# Substitutions in a minibinder against a DUF3253 domain-containing protein

The target is the DUF3253 domain-containing protein from Chelatococcus reniformis.

Target sequence: MTRLTGSAHHPCMARDETTSGQASAPDGARSGPPRPATAVAAQLEAAVFALIDRRGPGKTLDPTEVARAVGGMHPEGWGPLMQPLRRILAALAKDGRIVIYRKGKPIDPGDIRGIYRIGRAPPP

Starting binder sequence: QRYYSSRSELRRFIYLNFPLSKKEIEEIVDSVEYILVEESGTPLNISEEELSIYTEWYIYGNQQ

Predicted complex (target, then binder):
């Protein structure tokens, strides 16, 4: 690894899930055990679509914006999300829901590497 | 915050702050320039924080 991974913690709440005086507890990430992989994947996918929608037609999205929306602004938080994000993006692109661009050209979802951009799927 | 506006400045910042080879630095600089100049149509001008984000992305993306 060219960069040492420090002890990275998700920016989240810790401890009890139960709110005082009520049976329902807030569901959410806490600063404590790492979030489950399925919850992280769902958050990443939701962020892809939310951020693509904000970009508007004909614009592209930086995948680090997606990772930072889930993992926070520090590289120790968002950086480890880049590999699971790449898998999600590959699946979305294979389904035709997004397009991955490298240097302005669409690329095969099985060949996502380097620095790339995320774009909206073309209209049907 | 600091801004860099030439390829030489980008190379120097990456070289001094990240353990990357000359070839890797050029690849990052090429990609950043393409995104800012060719895709976005802006002058090459990037904050230190944004350049760090691209560099960290490159590093994490090459862990396979």
């Amino acid at each position: 690894m060219t960069r040492l991974t420090g002890s990275a913690h998700h920016p989240c709440m810790a401890r009890d899930e139960t709110t005082s005086g009520q049976a329902s507890a807030p569901d959410g990430a806490r600063s404590g055990p790492p979030r489950p992989a399925t919850a992280v994947a769902a958050q990443l996918e939701a962020a892809v679509f939310a951020l693509i929608d904000r970009r508007g037609p004909g614009k592209t999205l930086d995948p680090t914006e997606v990772a930072r929306a889930v993992g926070g602004m520090h590289p120790e938080g968002w950086g480890p999300l880049m590999q699971p994000l790449r898998r999600i993006l590959a699946a979305l692109a294979k389904d035709g829901r997004i397009v991955i661009y490298r240097k302005g050209k669409p690329i095969d979802p099985g060949d996502i590497r380097g620095i790339y951009r995320i774009g909206r799927a073309p209209p049907p | 915050q600091r801004y860099y506006s030439s390829r030489s400045e980008l190379r120097r910042f990456i070289y001094l702050n990240f353990p990357l080879s000359k070839k890797e630095i050029e690849e990052i600089v090429d990609s950043v320039e393409y995104i800012l100049v060719e895709e976005s149509g802006t002058p090459l001008n990037i904050s230190e924080e944004e350049l760090s984000i691209y560099t960290e992305w490159y590093i994490y993306g090459n862990q396979q």

All structures and outcomes here are computed predictions, and none has been tested experimentally.

## S31→D and I53→E

Q: Against the starting design, our first reference, what is the call on S31→D with I53→E: keep, cut, or indifferent?

A: Cut; predicted binding worsens greatly. Binder S31 originally rests against target I115, and binder I53 against target T64 and W78. The variant has no reliably modelled pose. Placing carboxylates against these largely nonpolar surfaces is probably costly, though either substitution could be responsible.

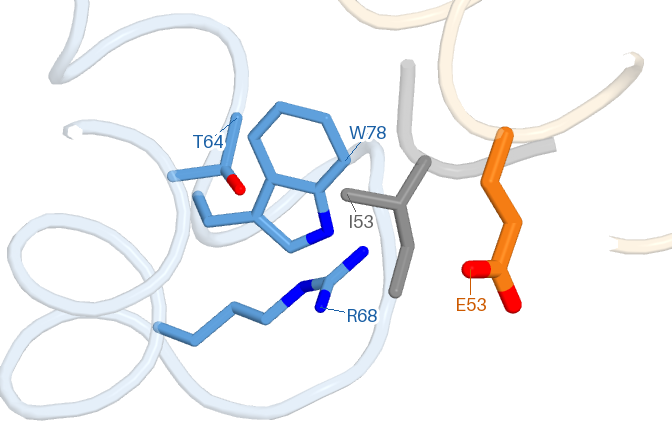
I53→E near target T64, R68 and W78, with the old side chain gray, the new one orange and target residues blue. Dashes in these pictures mark polar contacts in a single prediction; the description keeps to bonds found in a majority of the models.

## I35→E and Q63→T

Q: Do I35→E and Q63→T strengthen the binder's predicted hold on the target?

A: No, modelled binding gets weaker. In helix 2, binder I35 lies against target R117, whereas glutamate only grazes it and forms no salt bridge. This suggests that nonpolar contact suits the position better than an opposite charge. Binder T63 loses a faint contact with target Q83, and binder Y60 loses its backbone hydrogen bond to that residue.

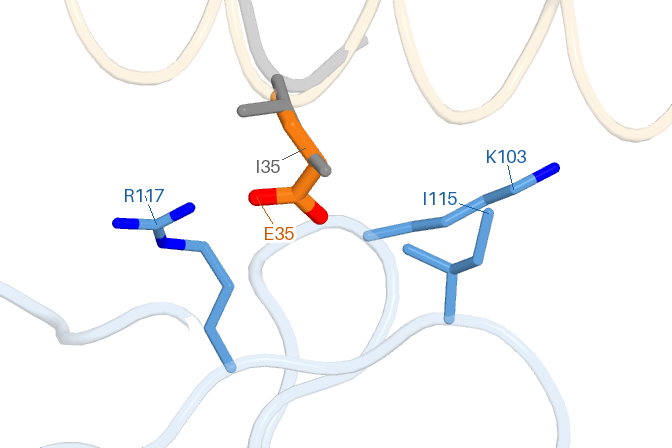
I35→E with target K103, I115 and R117.

## L10→I, N45→K and W57→Q

Q: Is the combination of L10→I, N45→K and W57→Q neutral for binding?

A: No, it is predicted to be beneficial, and it becomes the reference. Only position 57, in helix 3, steadily touches the target. Glutamine keeps tryptophan's contacts with target P63, T64 and I115, gives up W78, M82 and Y116, and hydrogen-bonds to the G114 backbone.

Binder I28, E39 and Y54 gain close contacts with target I115, T60 and D62, respectively. Binder Y34 loses its hydrogen bonds to the target backbone, and binder E56 leaves target P75. The smaller side chain may let the helices settle differently, but no substitution is isolated.

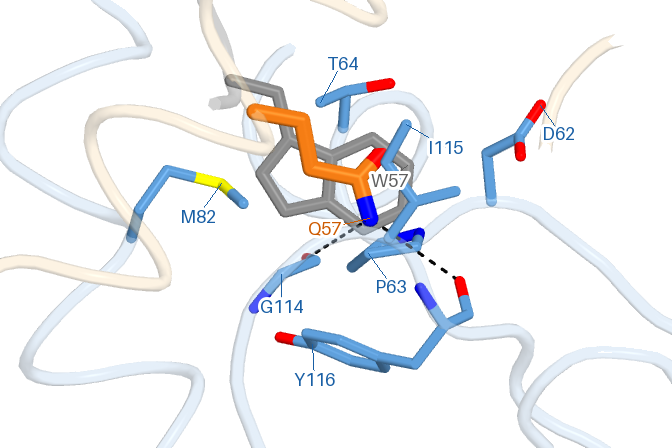
W57→Q among target residues including P63, T64, M82, G114 and I115.

## D30→Y and I53→M

Q: Before D30→Y and I53→M go on the order sheet, do they hurt binding?

A: Yes, predicted binding suffers badly. Binder Y30 makes fuller contact with target K103 than aspartate does, but binder M53 loses target W78 while keeping T64. Binder Q57 also loses its hydrogen bond to target G114. Flexible methionine may fit this surface less well than branched isoleucine.

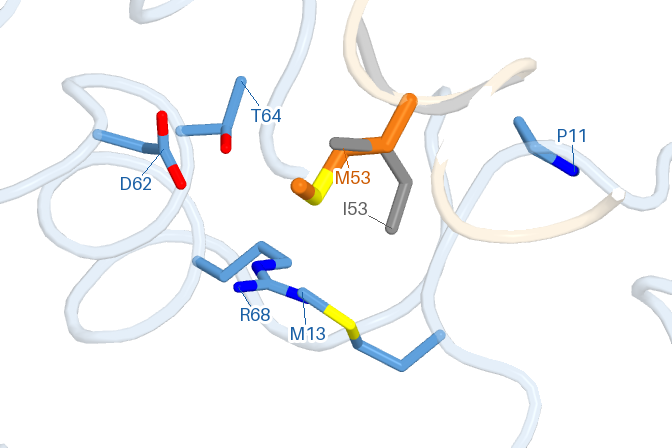
I53→M, with the old binder laid onto the new pose, near target D62, T64 and R68.

## E39→D and Y54→A

Q: Compare the variant carrying E39→D and Y54→A with the reference: which is predicted to bind more tightly?

A: The reference, by a wide margin. Binder E39 hydrogen-bonds to target T60 and forms a salt bridge with R117. The shorter aspartate pairs with target R117 and R55 but loses T60. Binder Y54 hydrogen-bonds to target D62 and lies against D62 and I115, while alanine merely brushes I115. Lost reach at either position could explain the drop.

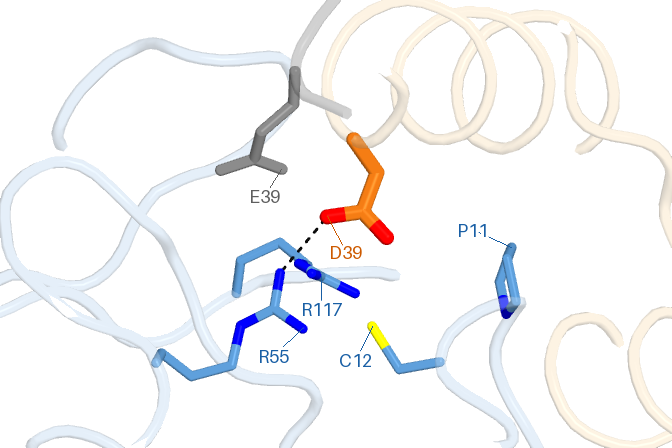
E39→D, with the old binder laid onto the new pose, near target R55 and R117.

## D30→W and I35→V

Q: Is binding impaired by D30→W with I35→V?

A: Yes, it is predicted to be severely impaired. In the reference, binder D30 skims target K103 and binder I35 leans on target R117. The variant cannot be placed with confidence, so its contacts are unknown. Valine may be too short, or a bulky aromatic may be unwelcome at position 30.

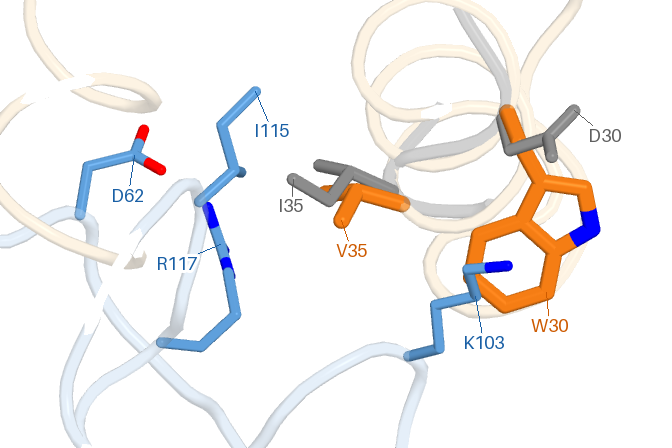
I35→V and D30→W, with the variant laid onto the earlier design's pose, beside target D62, K103, I115 and R117.

## Y34→K and G61→S

Q: Give me a call on Y34→K with G61→S: keep, cut, or indifferent?

A: Cut; computed binding is far worse, and no dependable pose emerges. In the reference, binder Y34 covers target K103 and G104, and the backbone of binder G61 hydrogen-bonds to target R86. Lysine could be repelled by target K103, while serine could crowd a close backbone approach.

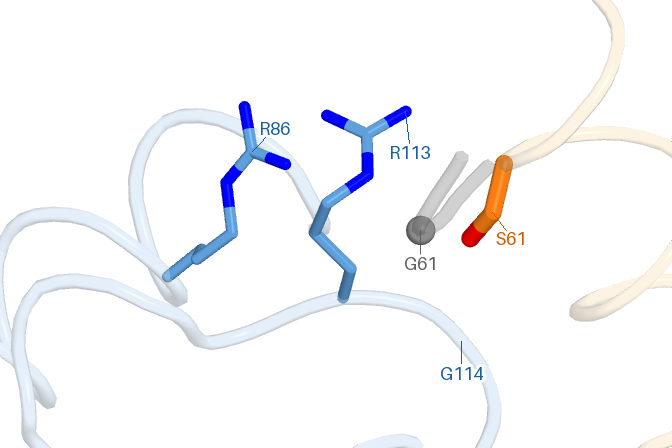
G61→S with target R86, R113 and G114.

## S31→L and I53→N

Q: Does S31→L with I53→N strengthen the binder's grip?

A: No, predicted binding gets much weaker, and the binder's placement is uncertain. Leucine may be too large for the spot where binder S31 meets target I115. Asparagine, meanwhile, is probably a poor replacement for isoleucine's hydrocarbon surface against target T64 and W78.

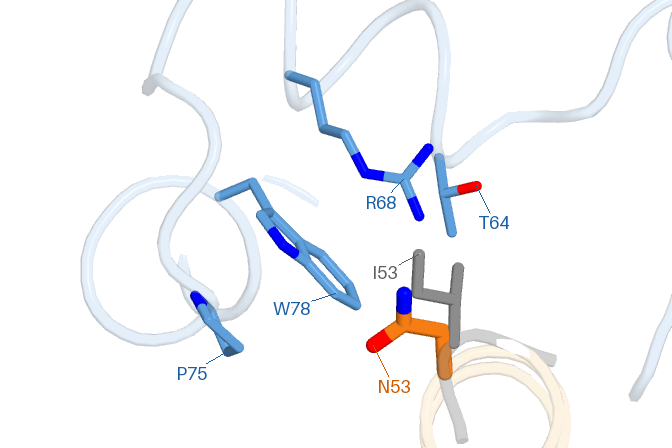
I53→N with target T64, R68, P75 and W78.

## I53→V and Q57→R

Q: Is I53→V with Q57→R a neutral change as far as binding goes?

A: No, it is predicted to be highly detrimental, leaving no trustworthy pose. Valine trims the side chain facing target T64 and W78. Arginine adds length and charge where binder Q57 nestles against target P63, T64 and I115. Since the larger tryptophan also docks there, charge or shape seems a likelier problem than size alone.

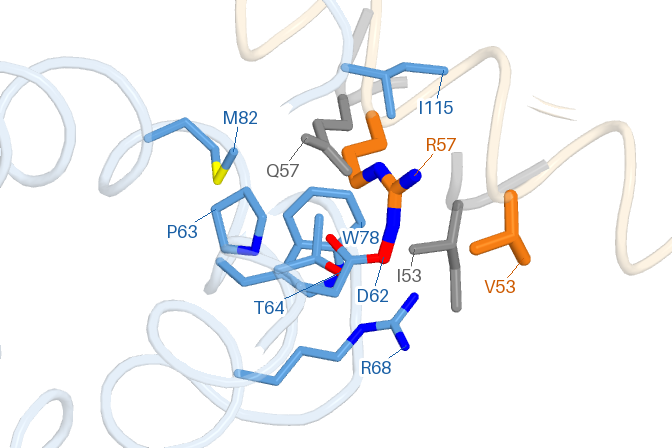
Q57→R and I53→V among target residues including P63, T64, W78 and I115.

## P19→T and I59→E

Q: Before I order P19→T with I59→E, tell me: does the pair hurt binding?

A: No, the prediction is essentially neutral, and the reference stays. Neither loop position 19 nor helix 3 position 59 has lasting target contact, before or after. Binder Q57 loses its hydrogen bond to target G114, which suggests that this particular bond is dispensable.

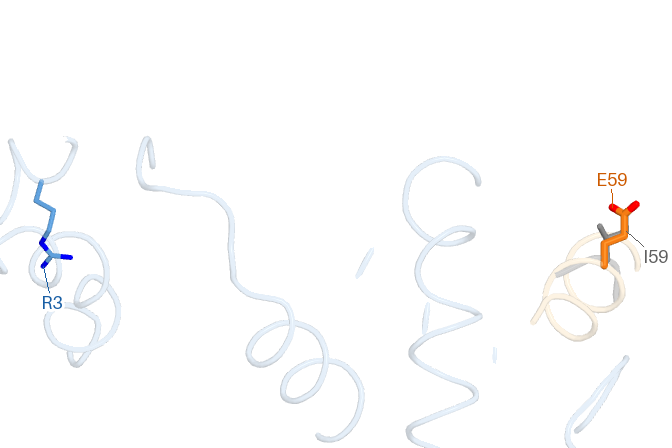
I59→E with target R3.

## R7→L and E56→R

Q: Which is predicted to bind more tightly, the variant with R7→L and E56→R or the reference?

A: The variant, which becomes the new reference. Binder E56 hardly reaches target W78, whereas arginine lies against both P75 and W78. Its long chain and flat guanidinium group suit proline and aromatic rings, a plausible source of the gain. Binder position 7, in helix 1, has no steady target contact, though an indirect contribution remains possible.

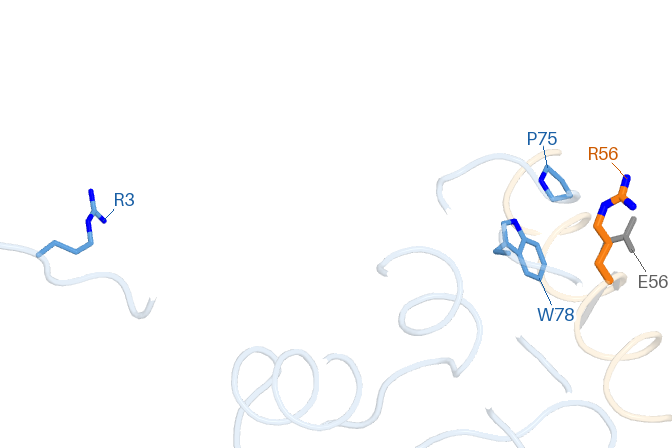
E56→R with target R3, P75 and W78.

## I28→T, Y54→W and R56→Y

Q: Is binding impaired by I28→T, Y54→W and R56→Y together?

A: Yes, modelled binding is heavily impaired. Binder T28 retains only a trace of isoleucine's contact with target I115. Binder W54 still hydrogen-bonds to target D62 but no longer sits snugly against D62 or I115. Binder Y56 keeps target W78 and loses P75. Thinner coverage of target I115 may be part of the cost.

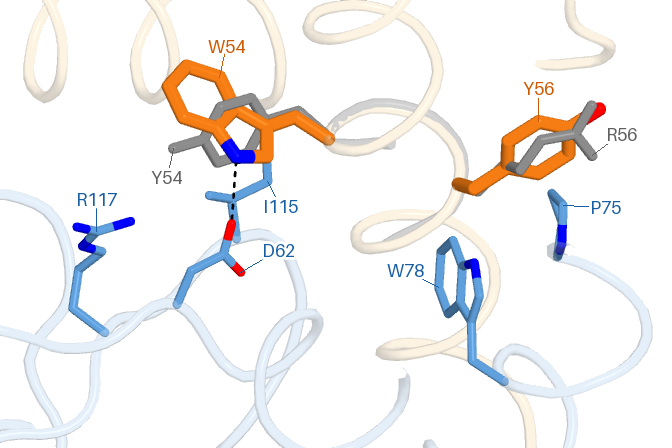
Y54→W and R56→Y with target D62, P75, W78, I115 and R117.

## S40→L and P43→G

Q: What is the call on S40→L with P43→G: keep, cut, or indifferent?

A: Keep; predicted binding improves, and this variant becomes the reference. Binder L40 lightly touches target R117, where serine has no steady contact, and neighbouring binder E39 now also rests against that arginine. Loop position 43 stays off the interface. Leucine may help enclose the salt bridge, or glycine may let the loop relax; the contacts do not settle which.

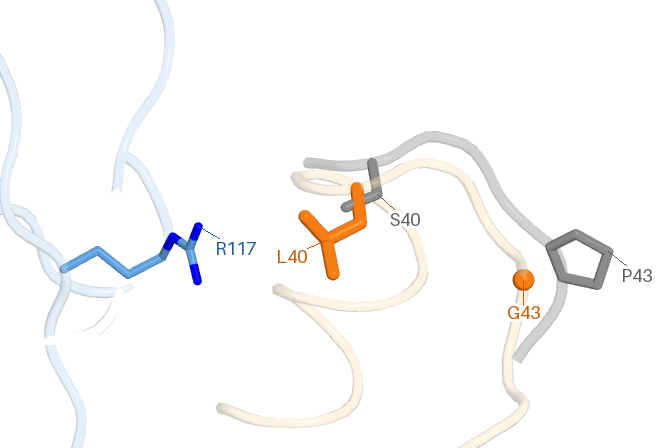
S40→L and P43→G with target R117.

## I53→Y, R56→K and N62→F

Q: Do I53→Y, R56→K and N62→F strengthen the hold on the target?

A: No, computed binding becomes far weaker. Binder Y53 keeps target W78 but trades T64 for R68, and binder K56 only skims target P75 and W78. Binder F62 meets target R113 but gives up asparagine's hydrogen bond to the G114 backbone. Binder Q63 also loses its backbone bond to target R86. The new contacts apparently cannot offset these losses.

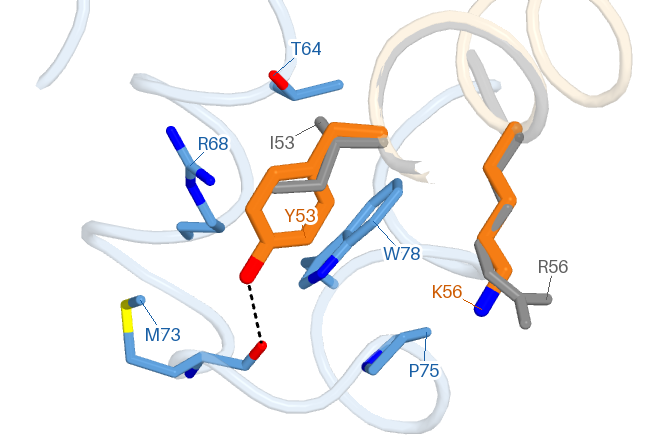
I53→Y and R56→K with target T64, R68, M73, P75 and W78.

## S31→T and R56→Y

Q: Is S31→T with R56→Y neutral for binding?

A: No, it is predicted to be detrimental. Binder T31 still meets target I115, and binder Y56 still meets target P75 and W78, so their contacts do not explain the result. Elsewhere, binder Y58 loses target G114. Threonine's extra methyl group might shift the fit, or arginine's charge might matter.

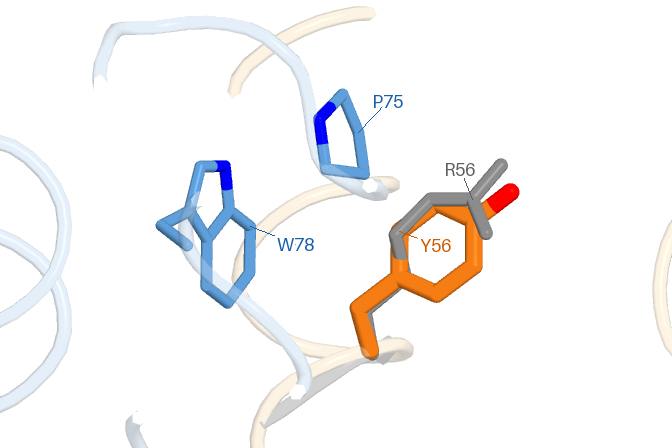
R56→Y with target P75 and W78.

## I35→V and Y58→D

Q: Before I put I35→V and Y58→D on the order sheet, do they hurt binding?

A: Yes, predicted binding suffers greatly. Binder V35 only grazes target R117 and I115. Binder Y58 spans target G114 and I115, but aspartate keeps just G114. Binder I28 also loses target I115, and binder R56 loses target P75. Removing nonpolar surface from both helices probably loosens the wider interface.

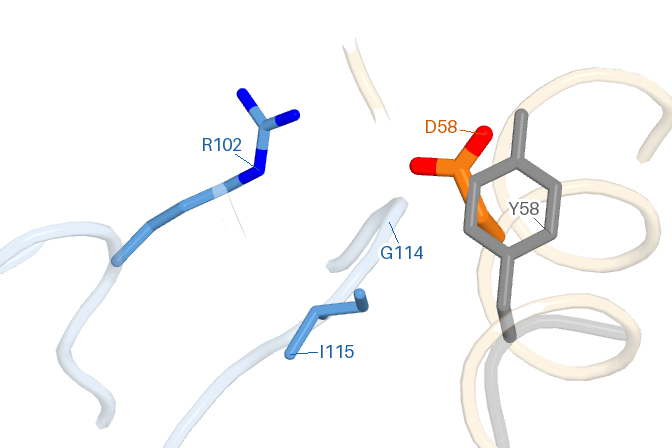
Y58→D with target R102, G114 and I115.

## S31→D and R56→Y

Q: Compare the variant carrying S31→D and R56→Y with the reference: which is expected to bind more tightly?

A: The reference, by far. Binder D31 stays against target I115, adding a hydrogen bond to its backbone and a salt bridge with target R102. Binder Y56 keeps target P75 and W78. However, binder Q57 loses target I115, and binder Q63 loses its bond to target R86.

R56→Y does less damage when paired with S31→T, so aspartate appears worse than threonine at position 31. Stripping water from its charge may cost more than the new bonds return.

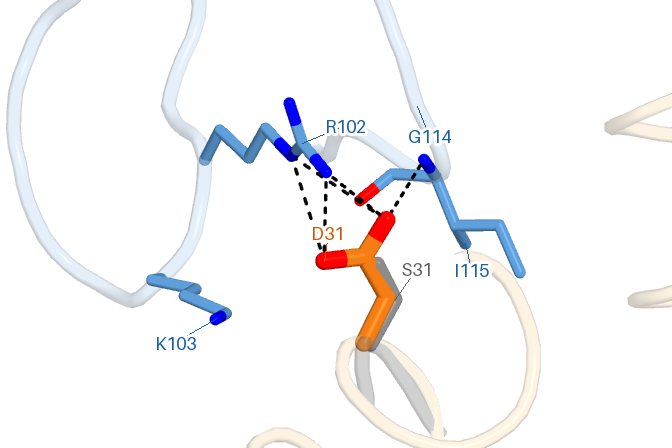
S31→D, with the old binder laid onto the new pose, near target R102, K103, G114 and I115.

## The resulting design and what the target wants

The best design is the reference established by S40→L and P43→G. It also carries R7→L, L10→I, N45→K, E56→R and W57→Q. It is predicted to bind far better than the start, with a confidently modelled interface.

Final binder sequence: QRYYSSLSEIRRFIYLNFPLSKKEIEEIVDSVEYILVEELGTGLKISEEELSIYTRQYIYGNQQ

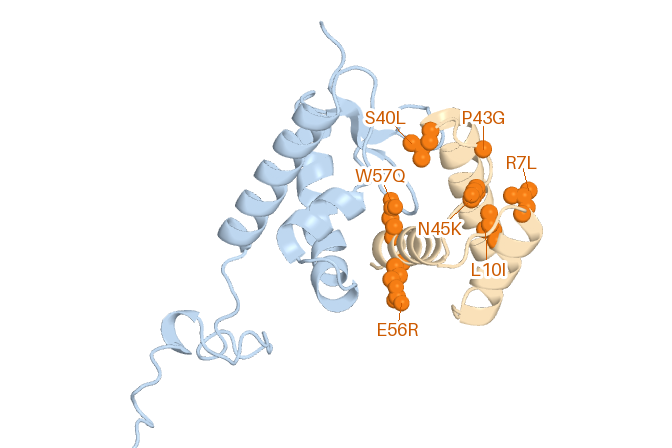
The whole final complex, with the target pale blue, the binder pale orange and side chains that differ from the start as orange spheres.

The predictions favor an interface carried by binder helices 2 and 3, although every variant combines substitutions, so preferences at single positions are inferences. Target I115 is best surrounded by binder I28, a small uncharged S31, aromatic Y54 and Y58, and a neutral Q57. Binder Y54 also hydrogen-bonds to target D62.

Along helix 2, the predictions favor tyrosine at 34 against target K103 and G104, isoleucine at 35 against target R117, and a glutamate at 39 long enough to reach both target T60 and R117. Leucine at 40 with glycine at 43 also helps.

Along helix 3, they favor isoleucine at 53 against target T64 and W78, and arginine at 56 across target P75 and W78. Binder Y60 covers target W78, G79 and M82, while binder residues 61 to 64 supply hydrogen bonds to target Q83, R86 and G114.

The predictions argue against acidic side chains at binder positions 31, 35, 53 and 58, shorter ones at 35, 39 and 54, and added bulk at 30 and 31. Every variant that replaces binder I53 fares far worse, even with another hydrophobic residue. Overall, they favor preserving close nonpolar fit over trading it for a new salt bridge.